Substitutions in a minibinder against an Acinetobacter TetR family protein

The target was a TetR family transcriptional regulator domain protein from the Acinetobacter calcoaceticus/baumannii complex.

Target sequence: MGPPLKYFGNKDGLFTAICDYRREMFFKDICIAFQPEQTSLKDYLIQTLIRFYKHIIQPEHIAFLRLVIEQTQCNATLSQYLYEKCALDVQNTIAQALLISHQSGEITCTSPDHSSLMYFGILRDIEWRMIMGMPLPPNETEVIDYINYCVDIFLKGHHKV

Starting binder sequence: DDDEDDEDDEEIDEAALARAEAVREDYKKNGDPKAAFEKYMEILETYPGISKSVINFIISTILELKAFDPDFDFLFFLN

The predicted pose of the binder on its target:
């Protein structure tokens, strides 16, 4: 349920509407449930980060991040809203995939929540570079190679017993 | 006169979207984020029954203003 969009009421109303829009777009790209009968966990994790990468390199994403940084310094309510509505759902999607794979015996994952946080940290350097105006990796192939490298290490750390 | 201006939800959406697209094109040409933002707010006031998809288009293009004009502070404009 969105705010009354004609007037938004105030700056918090407009900010919330922007957050809701970005969350809807982000969920469409990222929060795809793991179905082990259709794909391997490795391929699922790689493809999820590729979709995440394609989302985070959009200029609108960086503009949104800068807006969030400006607003959350002075507004803890908006910070909590972003955490509860955006970050947790993304984290839970991957945590659930890891839990499913642990329960099936494919991996050993004693803390799906911590592992999900580690997983989404893989692309943090690229976001940082974009926010700071630093050079990005020269092409998508190098980013995909990096994603494969990180997922491989991540899964080795979850080696089934 | 009687056929396109105010008849049903689809016509209202099409009119609002057309105006929002025109604002976006003008912004690309002239680079005035305040004028574009004010026109987006006018569209939302003029067409109170538009669908969520048209509203989301307008929100996405408001973010575009921030992307291309980072110093534009549209949130404080509503204070």
């Amino acid at each position: 349920m969105g705010p009354p969009l004609k007037y938004f009421g105030n700056k918090d109303g407009l900010f919330t509407a922007i957050c809701d829009y970005r969350r809807e777009m982000f969920f469409k790209d990222i929060c795809i449930a793991f179905q082990p009968e259709q794909t391997s966990l490795k391929d699922y994790l790689i493809q999820t980060l590729i979709r995440f990468y394609k989302h985070i390199i959009q200029p609108e994403h960086i503009a949104f991040l800068r807006l969030v940084i400006e607003q959350t310094q002075c507004n803890a309510t908006l910070s909590q809203y972003l955490y509860e509505k955006c970050a947790l759902d993304v984290q839970n999607t991957i945590a659930q995939a890891l839990l499913i794979s642990h329960q099936s015996g494919e991996i050993t994952c004693t803390s799906p929540d911590h592992s999900s946080l580690m997983y989404f940290g893989i692309l943090r350097d690229i976001e940082w570079r974009m926010i700071m105006g630093m050079p990005l990796p020269p092409n998508e192939t190098e980013v995909i190679d990096y994603i494969n490298y990180c997922v491989d290490i991540f899964l080795k750390g979850h080696h089934k017993v | 006169d009687d056929d396109e201006d105010d008849e049903d939800d689809e016509e209202i959406d099409e009119a609002a979207l057309a105006r929002a697209e025109a604002v976006r094109e003008d912004y690309k040409k002239n680079g005035d984020p305040k004028a574009a933002f004010e026109k987006y707010m006018e569209i939302l006031e003029t067409y109170p029954g538009i669908s969520k998809s048209v509203i989301n288009f307008i929100i996405s293009t408001i973010l575009e203003l921030k992307a291309f004009d980072p110093d534009f502070d549209f949130l404080f404009f509503l204070n």

All structures and outcomes here were computed by structure prediction, and none has been tested experimentally.

The first trial combined L63F, L78V and N79V. Our calculations indicated that these substitutions strongly disfavored complex formation, and the starting design remained the baseline. Binder Leu63, on helix 3, had nestled among target Ile18, Tyr21, Arg22 and Phe64. In the binder's tail, Leu78 had rested on target Leu14, while Asn79 only grazed target Lys11. The variant could not be placed reliably. Altering both leucines may have spoiled the hydrophobic fit, but no single substitution could be blamed.

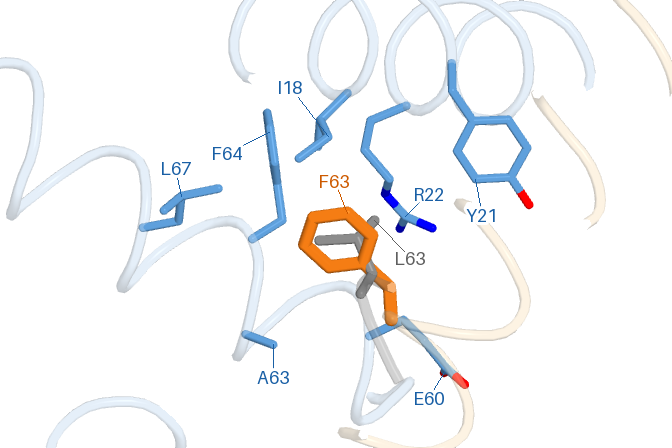
L63F, laid onto the earlier design's pose near target Ile18, Tyr21, Arg22 and Phe64, with the old side chain gray, the new one orange and target residues blue. Only one of the repeated predictions is pictured each time, with dashes for its possible hydrogen bonds; the text goes by what most predictions agree on, which may be fewer bonds.

The second trial paired E45N with N56Y. Relative to the baseline, predicted binding improved, and both were carried forward. On binder helix 3, Asn56 had touched target Tyr21, whereas Tyr56 also lay against target Glu24 and hydrogen bonded to it. Position 45, on helix 2, stayed at the fringe of the interface. An unfavorable approach between binder Glu64 and target Glu60 also disappeared. The tyrosine, offering both a ring and a hydroxyl, was the likelier contributor, although it was not tested alone.

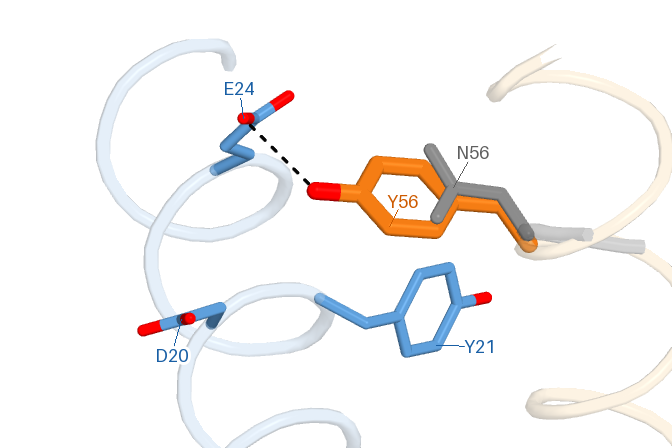
N56Y beside target Asp20, Tyr21 and Glu24.

Next came F77L, in the binder's tail. Predicted affinity for this variant went up, and it became the baseline. Neither phenylalanine nor leucine made a consistent contact with the target, although binder Ile55 now reached target Phe8. Any benefit was presumably indirect, perhaps through the way the tail settled against the rest of the binder.

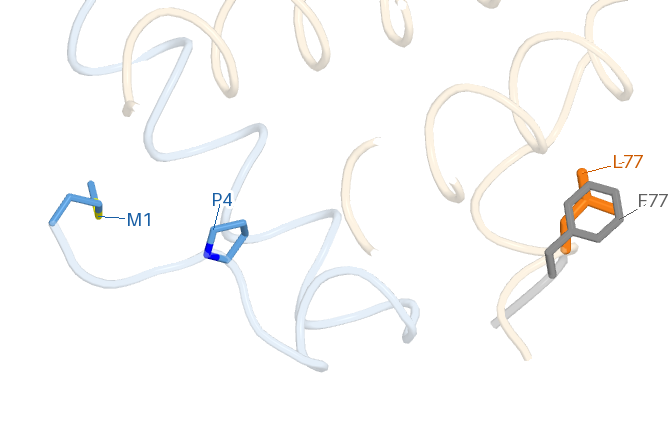
F77L shown with target Met1 and Pro4.

With L44Y, P48V and L63V together, modelled target engagement was greatly reduced, and the baseline stood. Binder Leu44, on helix 2, had met target Phe8, and Leu63 had occupied the patch around target Ile18 and Tyr21. Binder Pro48 lay in a loop away from the contacts. No trustworthy pose emerged. Valine is shorter than leucine and less suited to a helix, but a bulky Tyr44 or a loop without its proline could also have been responsible.

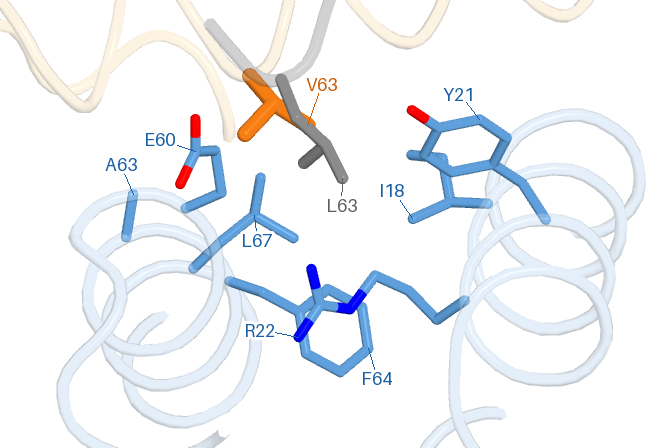
L63V among target Ile18, Tyr21, Arg22, Glu60 and Phe64.

The fifth trial tested L78Y alone. The calculations indicated that it strongly disfavored complex formation, and it was discarded. Binder Leu78 had fitted against target Asn10, Lys11 and Leu14, where a loop runs into a helix. With tyrosine there, the binder had no well-defined position on the target, suggesting that this corner suited a compact aliphatic side chain better than a long ring with a polar tip.

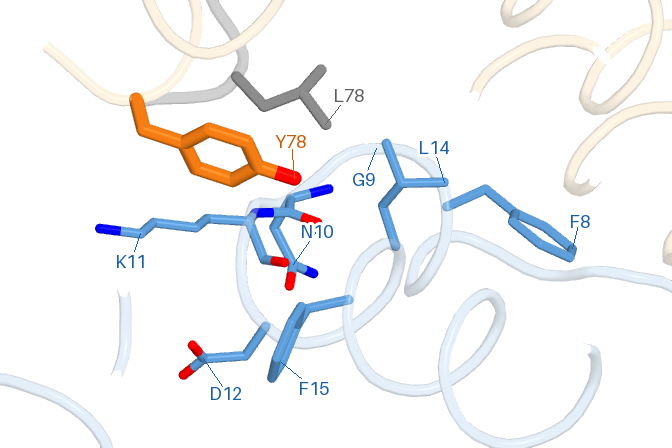
L78Y, laid onto the earlier design's pose, near target Asn10, Lys11 and Leu14.

For K52F, predicted binding deteriorated sharply against the baseline, so the lysine stayed. Binder Lys52, on helix 3, had formed a salt bridge with target Glu24, the same carboxylate that accepted the hydrogen bond from binder Tyr56. The variant's placement was too uncertain to interpret. Phenylalanine cannot pair with an acid, and losing that charge complementarity was a plausible cause.

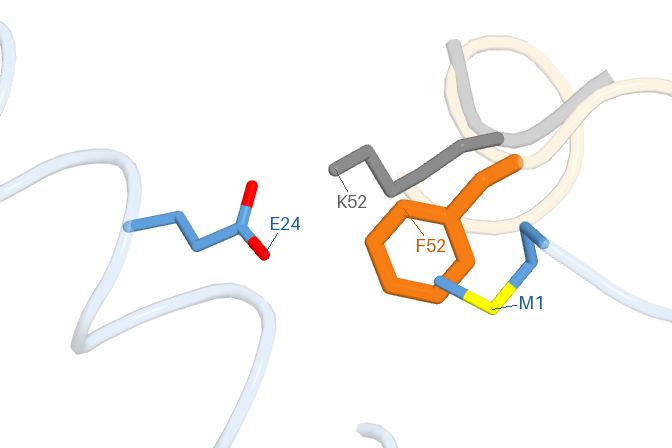
K52F, laid onto the earlier design's pose, with target Met1 and Glu24.

The seventh trial introduced D3N and N79P. Predicted affinity rose, and this variant became the baseline. Position 3, on binder helix 1, stayed clear of the target. At the other end of the chain, Asn79 had made no lasting contact, but Pro79 formed a hydrogen bond from its backbone to that of target Lys11. Meanwhile, binder Ile55 moved from target Phe8 to Tyr7, and binder Met41 lost touch with Phe8. Proline may have stiffened the terminus in a useful conformation, though its effect could not be separated from that of D3N.

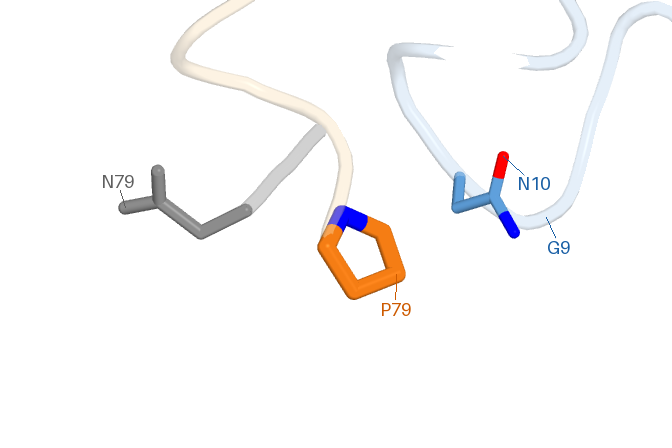
N79P next to target Gly9 and Asn10.

The combined effect of L44M and L78Y was a large drop in modelled engagement, and neither was kept. Binder Leu44 had contacted target Tyr7 and Phe8, whereas Met44 merely brushed target Pro4. Binder Tyr78 retained the leucine's partners and added target Gly9, but nearby binder Leu75 came away from target Leu14 and Phe15. The larger ring may therefore have gained surface at a neighbor's expense. Since L78Y had already fared badly alone, the cost of L44M remained uncertain.

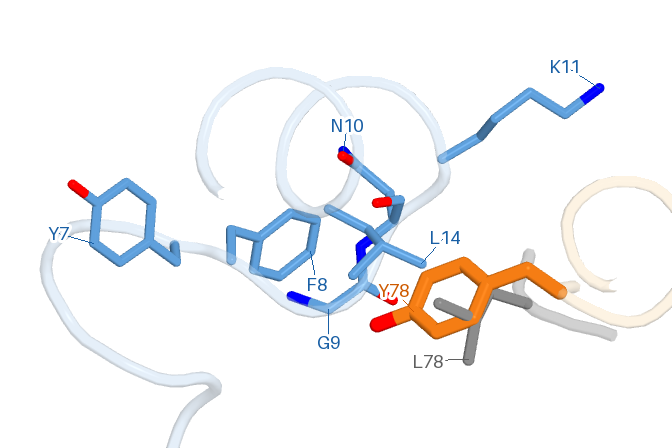
L78Y with target Gly9, Asn10, Lys11 and Leu14.

Our calculations indicated that the next pair, K66R and L75F, disfavored complex formation, leaving the baseline in place. On binder helix 3, Arg66 preserved the lysine's salt bridge to target Glu70 and its contact with target Leu67, but no longer touched target Ala63. Binder Phe75 met the same target residues as the leucine had: Lys11, Leu14, Phe15, Leu67 and Gln71. Binder Met41 regained target Phe8. The larger side chains may have fitted less snugly, but such similar contacts did not clearly explain the decline.

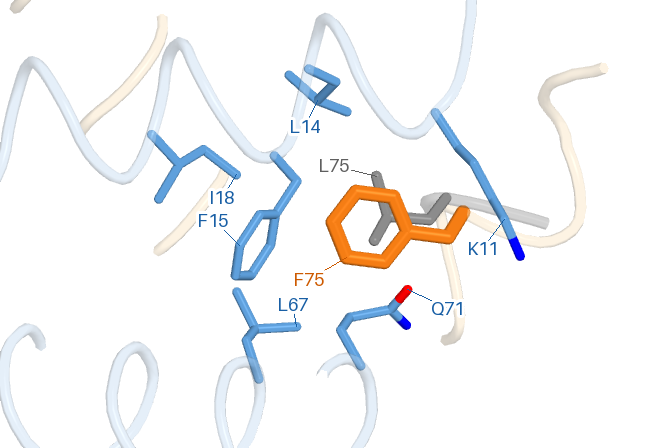
L75F among target Lys11, Leu14, Phe15, Leu67 and Gln71.

The tenth trial made the single substitution N45V. Predicted binding was essentially unchanged, and the baseline kept its asparagine. Neither side chain at binder position 45 engaged the target steadily. Binder Met41 picked up target Phe8 while binder Ile55 let go of target Tyr7, a rearrangement of little apparent consequence.

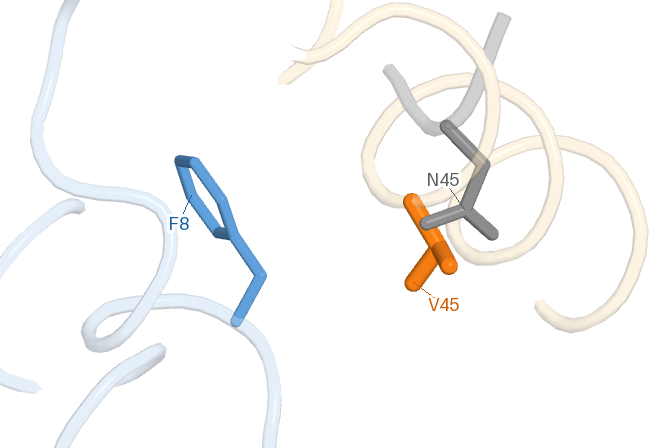
N45V shown with target Phe8.

Predicted affinity for the variant carrying L63Y, L78T and P79H fell steeply, and it was set aside. These substitutions replaced the binder leucine beside target Ile18 and Tyr21, the leucine beside target Leu14, and the proline whose backbone bonded to target Lys11. No dependable complex was obtained. Polar groups at two largely hydrophobic sites could well have been costly, but the individual effects were unresolved.

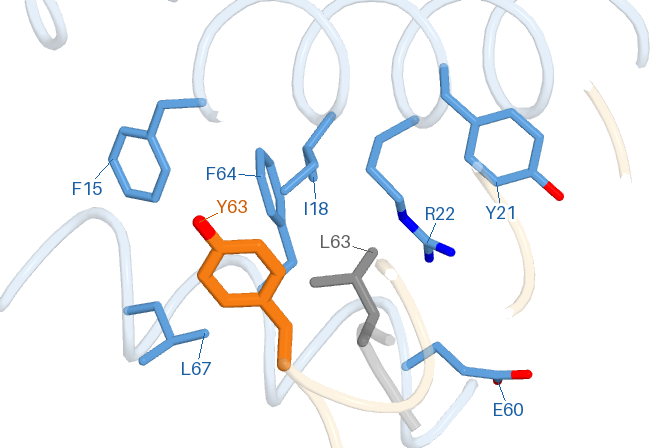
L63Y with target Ile18, Tyr21, Arg22, Glu60 and Phe64.

With I55L, on binder helix 3, modelled engagement was comparable to the baseline, and the substitution was not adopted in this trial. Isoleucine had leaned on target Tyr7, while leucine leaned on the adjacent Phe8. Binder Met41 also reached Phe8, and binder Leu75 lost target Phe15. This aromatic stretch of the target seemed to accept either isomer about equally well.

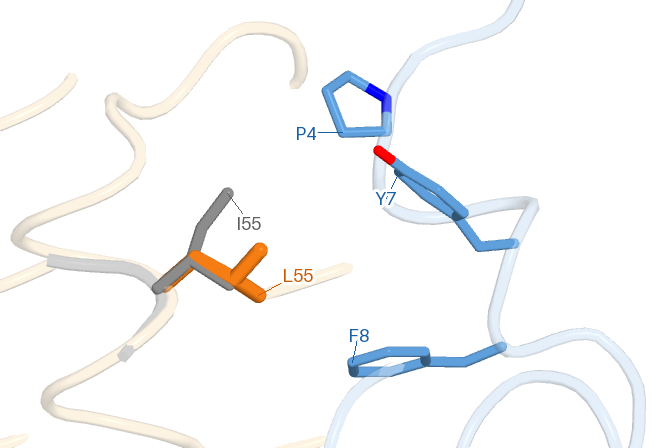
I55L near target Pro4, Tyr7 and Phe8.

The thirteenth trial combined N45G and L63S. The calculations indicated that the pair strongly disfavored complex formation, and the baseline was retained. The binder could not be positioned with any certainty. Small, polar serine would leave uncovered much of the surface that binder Leu63 had buried on target Ile18, Tyr21 and Phe64. Position 45 had tolerated valine and made no steady contact, which pointed toward L63S, although glycine could have destabilized binder helix 2.

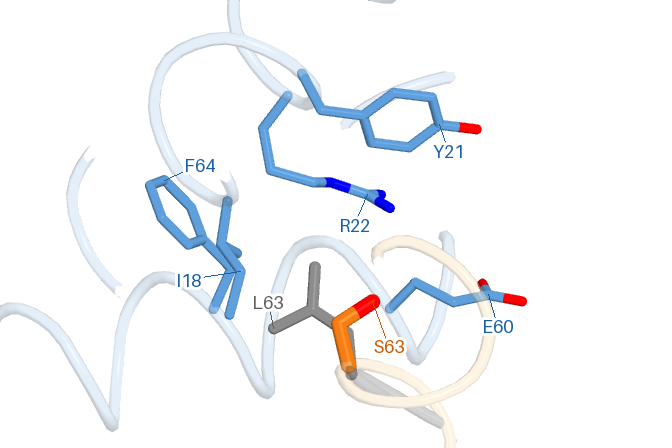
L63S with target Ile18, Tyr21, Arg22, Glu60 and Phe64.

For Y56F with F74L, predicted binding deteriorated greatly, and both were dropped. Binder Phe56 still lay against target Tyr21 and Glu24 and also touched Asp20, but without a hydroxyl it lost the hydrogen bond to Glu24. In the binder's tail, Leu74 kept target Leu14 and Leu67 but fell short of Ile18, which the phenylalanine had reached. Binder Leu75 also lost target Leu14, and the Pro79 backbone bond vanished. New contacts from binder Met41 and Phe68 apparently did not compensate. Either substitution, or both, could have caused the decline.

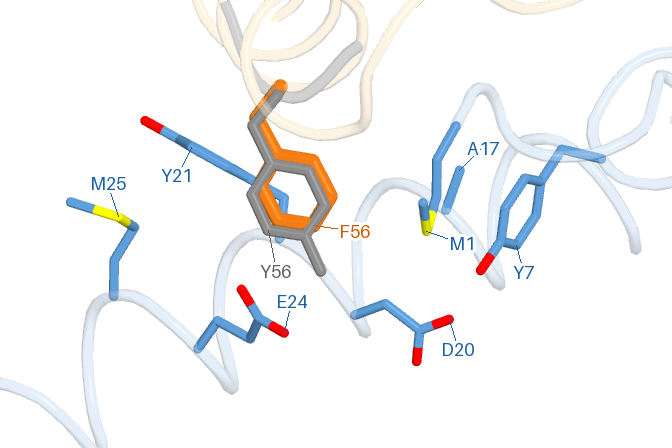
Y56F beside target Asp20, Tyr21 and Glu24.

The fifteenth trial brought together E38K, I55L and D73K. Predicted affinity went up, and all three entered the baseline. Binder Leu55 again exchanged target Tyr7 for Phe8, and binder Met41 returned to Phe8. In the loop after helix 3, binder Lys73 touched target Glu70, which the aspartate had not, and binder Pro70 settled against target Arg66. Binder Lys38, on helix 2, made no persistent contact. Because I55L alone had been neutral, the gain probably involved one or both charge reversals. A lysine near Glu70 made electrostatic sense, although no salt bridge was seen from Lys73.

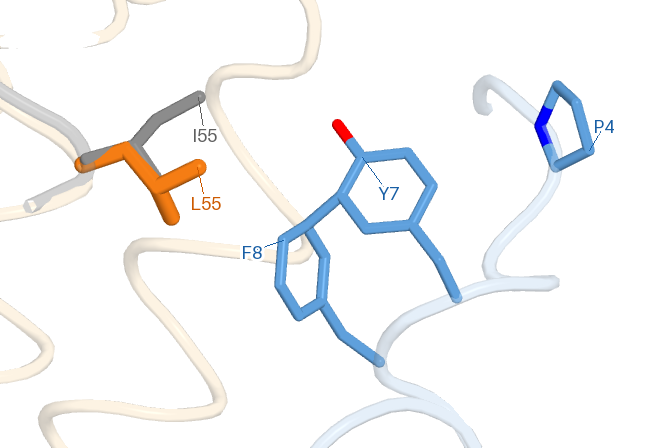
I55L with target Pro4, Tyr7 and Phe8.

Under I59S and K66I, modelled engagement was greatly reduced, and the baseline held. Binder Ile59 had covered target Ala17, Ile18 and Tyr21, and serine no longer reached Ala17. Binder Ile66 kept target Leu67 but lost target Ala63 and Arg66, along with the salt bridge to Glu70. The binder shifted on the target, with Phe37, Met41 and Leu44 of helix 2 finding new partners. Weakening both a hydrophobic contact and a charge pair probably let helix 3 slip, though their shares were unknown.

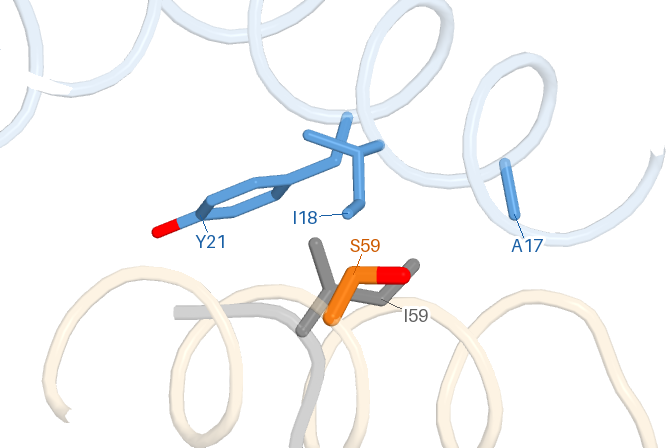
I59S with target Ala17, Ile18 and Tyr21.

The best design overall came from the fifteenth trial and carried D3N, E38K, E45N, I55L, N56Y, D73K, F77L and N79P. It was predicted to bind far better than the starting design, with a confidently modelled interface.

Final binder sequence: DDNEDDEDDEEIDEAALARAEAVREDYKKNGDPKAAFKKYMEILNTYPGISKSVLYFIISTILELKAFDPDFKFLFLLP

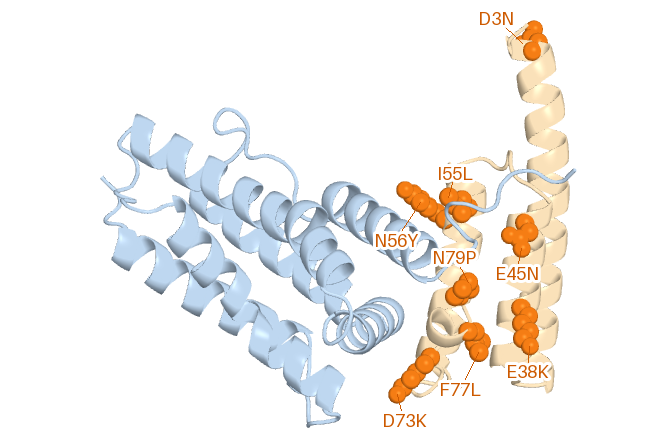
The whole final complex, with the target pale blue, the binder pale orange and side chains that differ from the start as orange spheres.

Taken together, the predictions favored close hydrophobic coverage of the target surface formed by Leu14, Ile18, Tyr21 and Leu67. Binder Ile59 and Leu63 supplied it from helix 3, and Phe74, Leu75 and Leu78 from the tail. On helix 2, Phe37 covered target Leu14, while Met41 and Leu44 joined an aliphatic residue at position 55 against target Phe8. Around this core, the predictions favored polar partners for the target's acids: binder Lys52 and Tyr56 for Glu24, and binder Lys66, perhaps helped by Lys73, for Glu70. A terminal proline, bonded through its backbone to target Lys11, also accompanied a gain.

The clearest things to avoid, each tested alone, were tyrosine at binder position 78 and phenylalanine in place of Lys52. Every variant that replaced binder Leu63, whether with something larger or smaller, was also predicted to bind far worse, although each carried other substitutions. The same caveat applied to shrinking binder Ile59 or Phe74, removing the Tyr56 hydroxyl, and replacing Leu44, Lys66 or Leu75. The predicted gains came from the edges of the interface and beyond, with the core leucines and salt bridges left intact.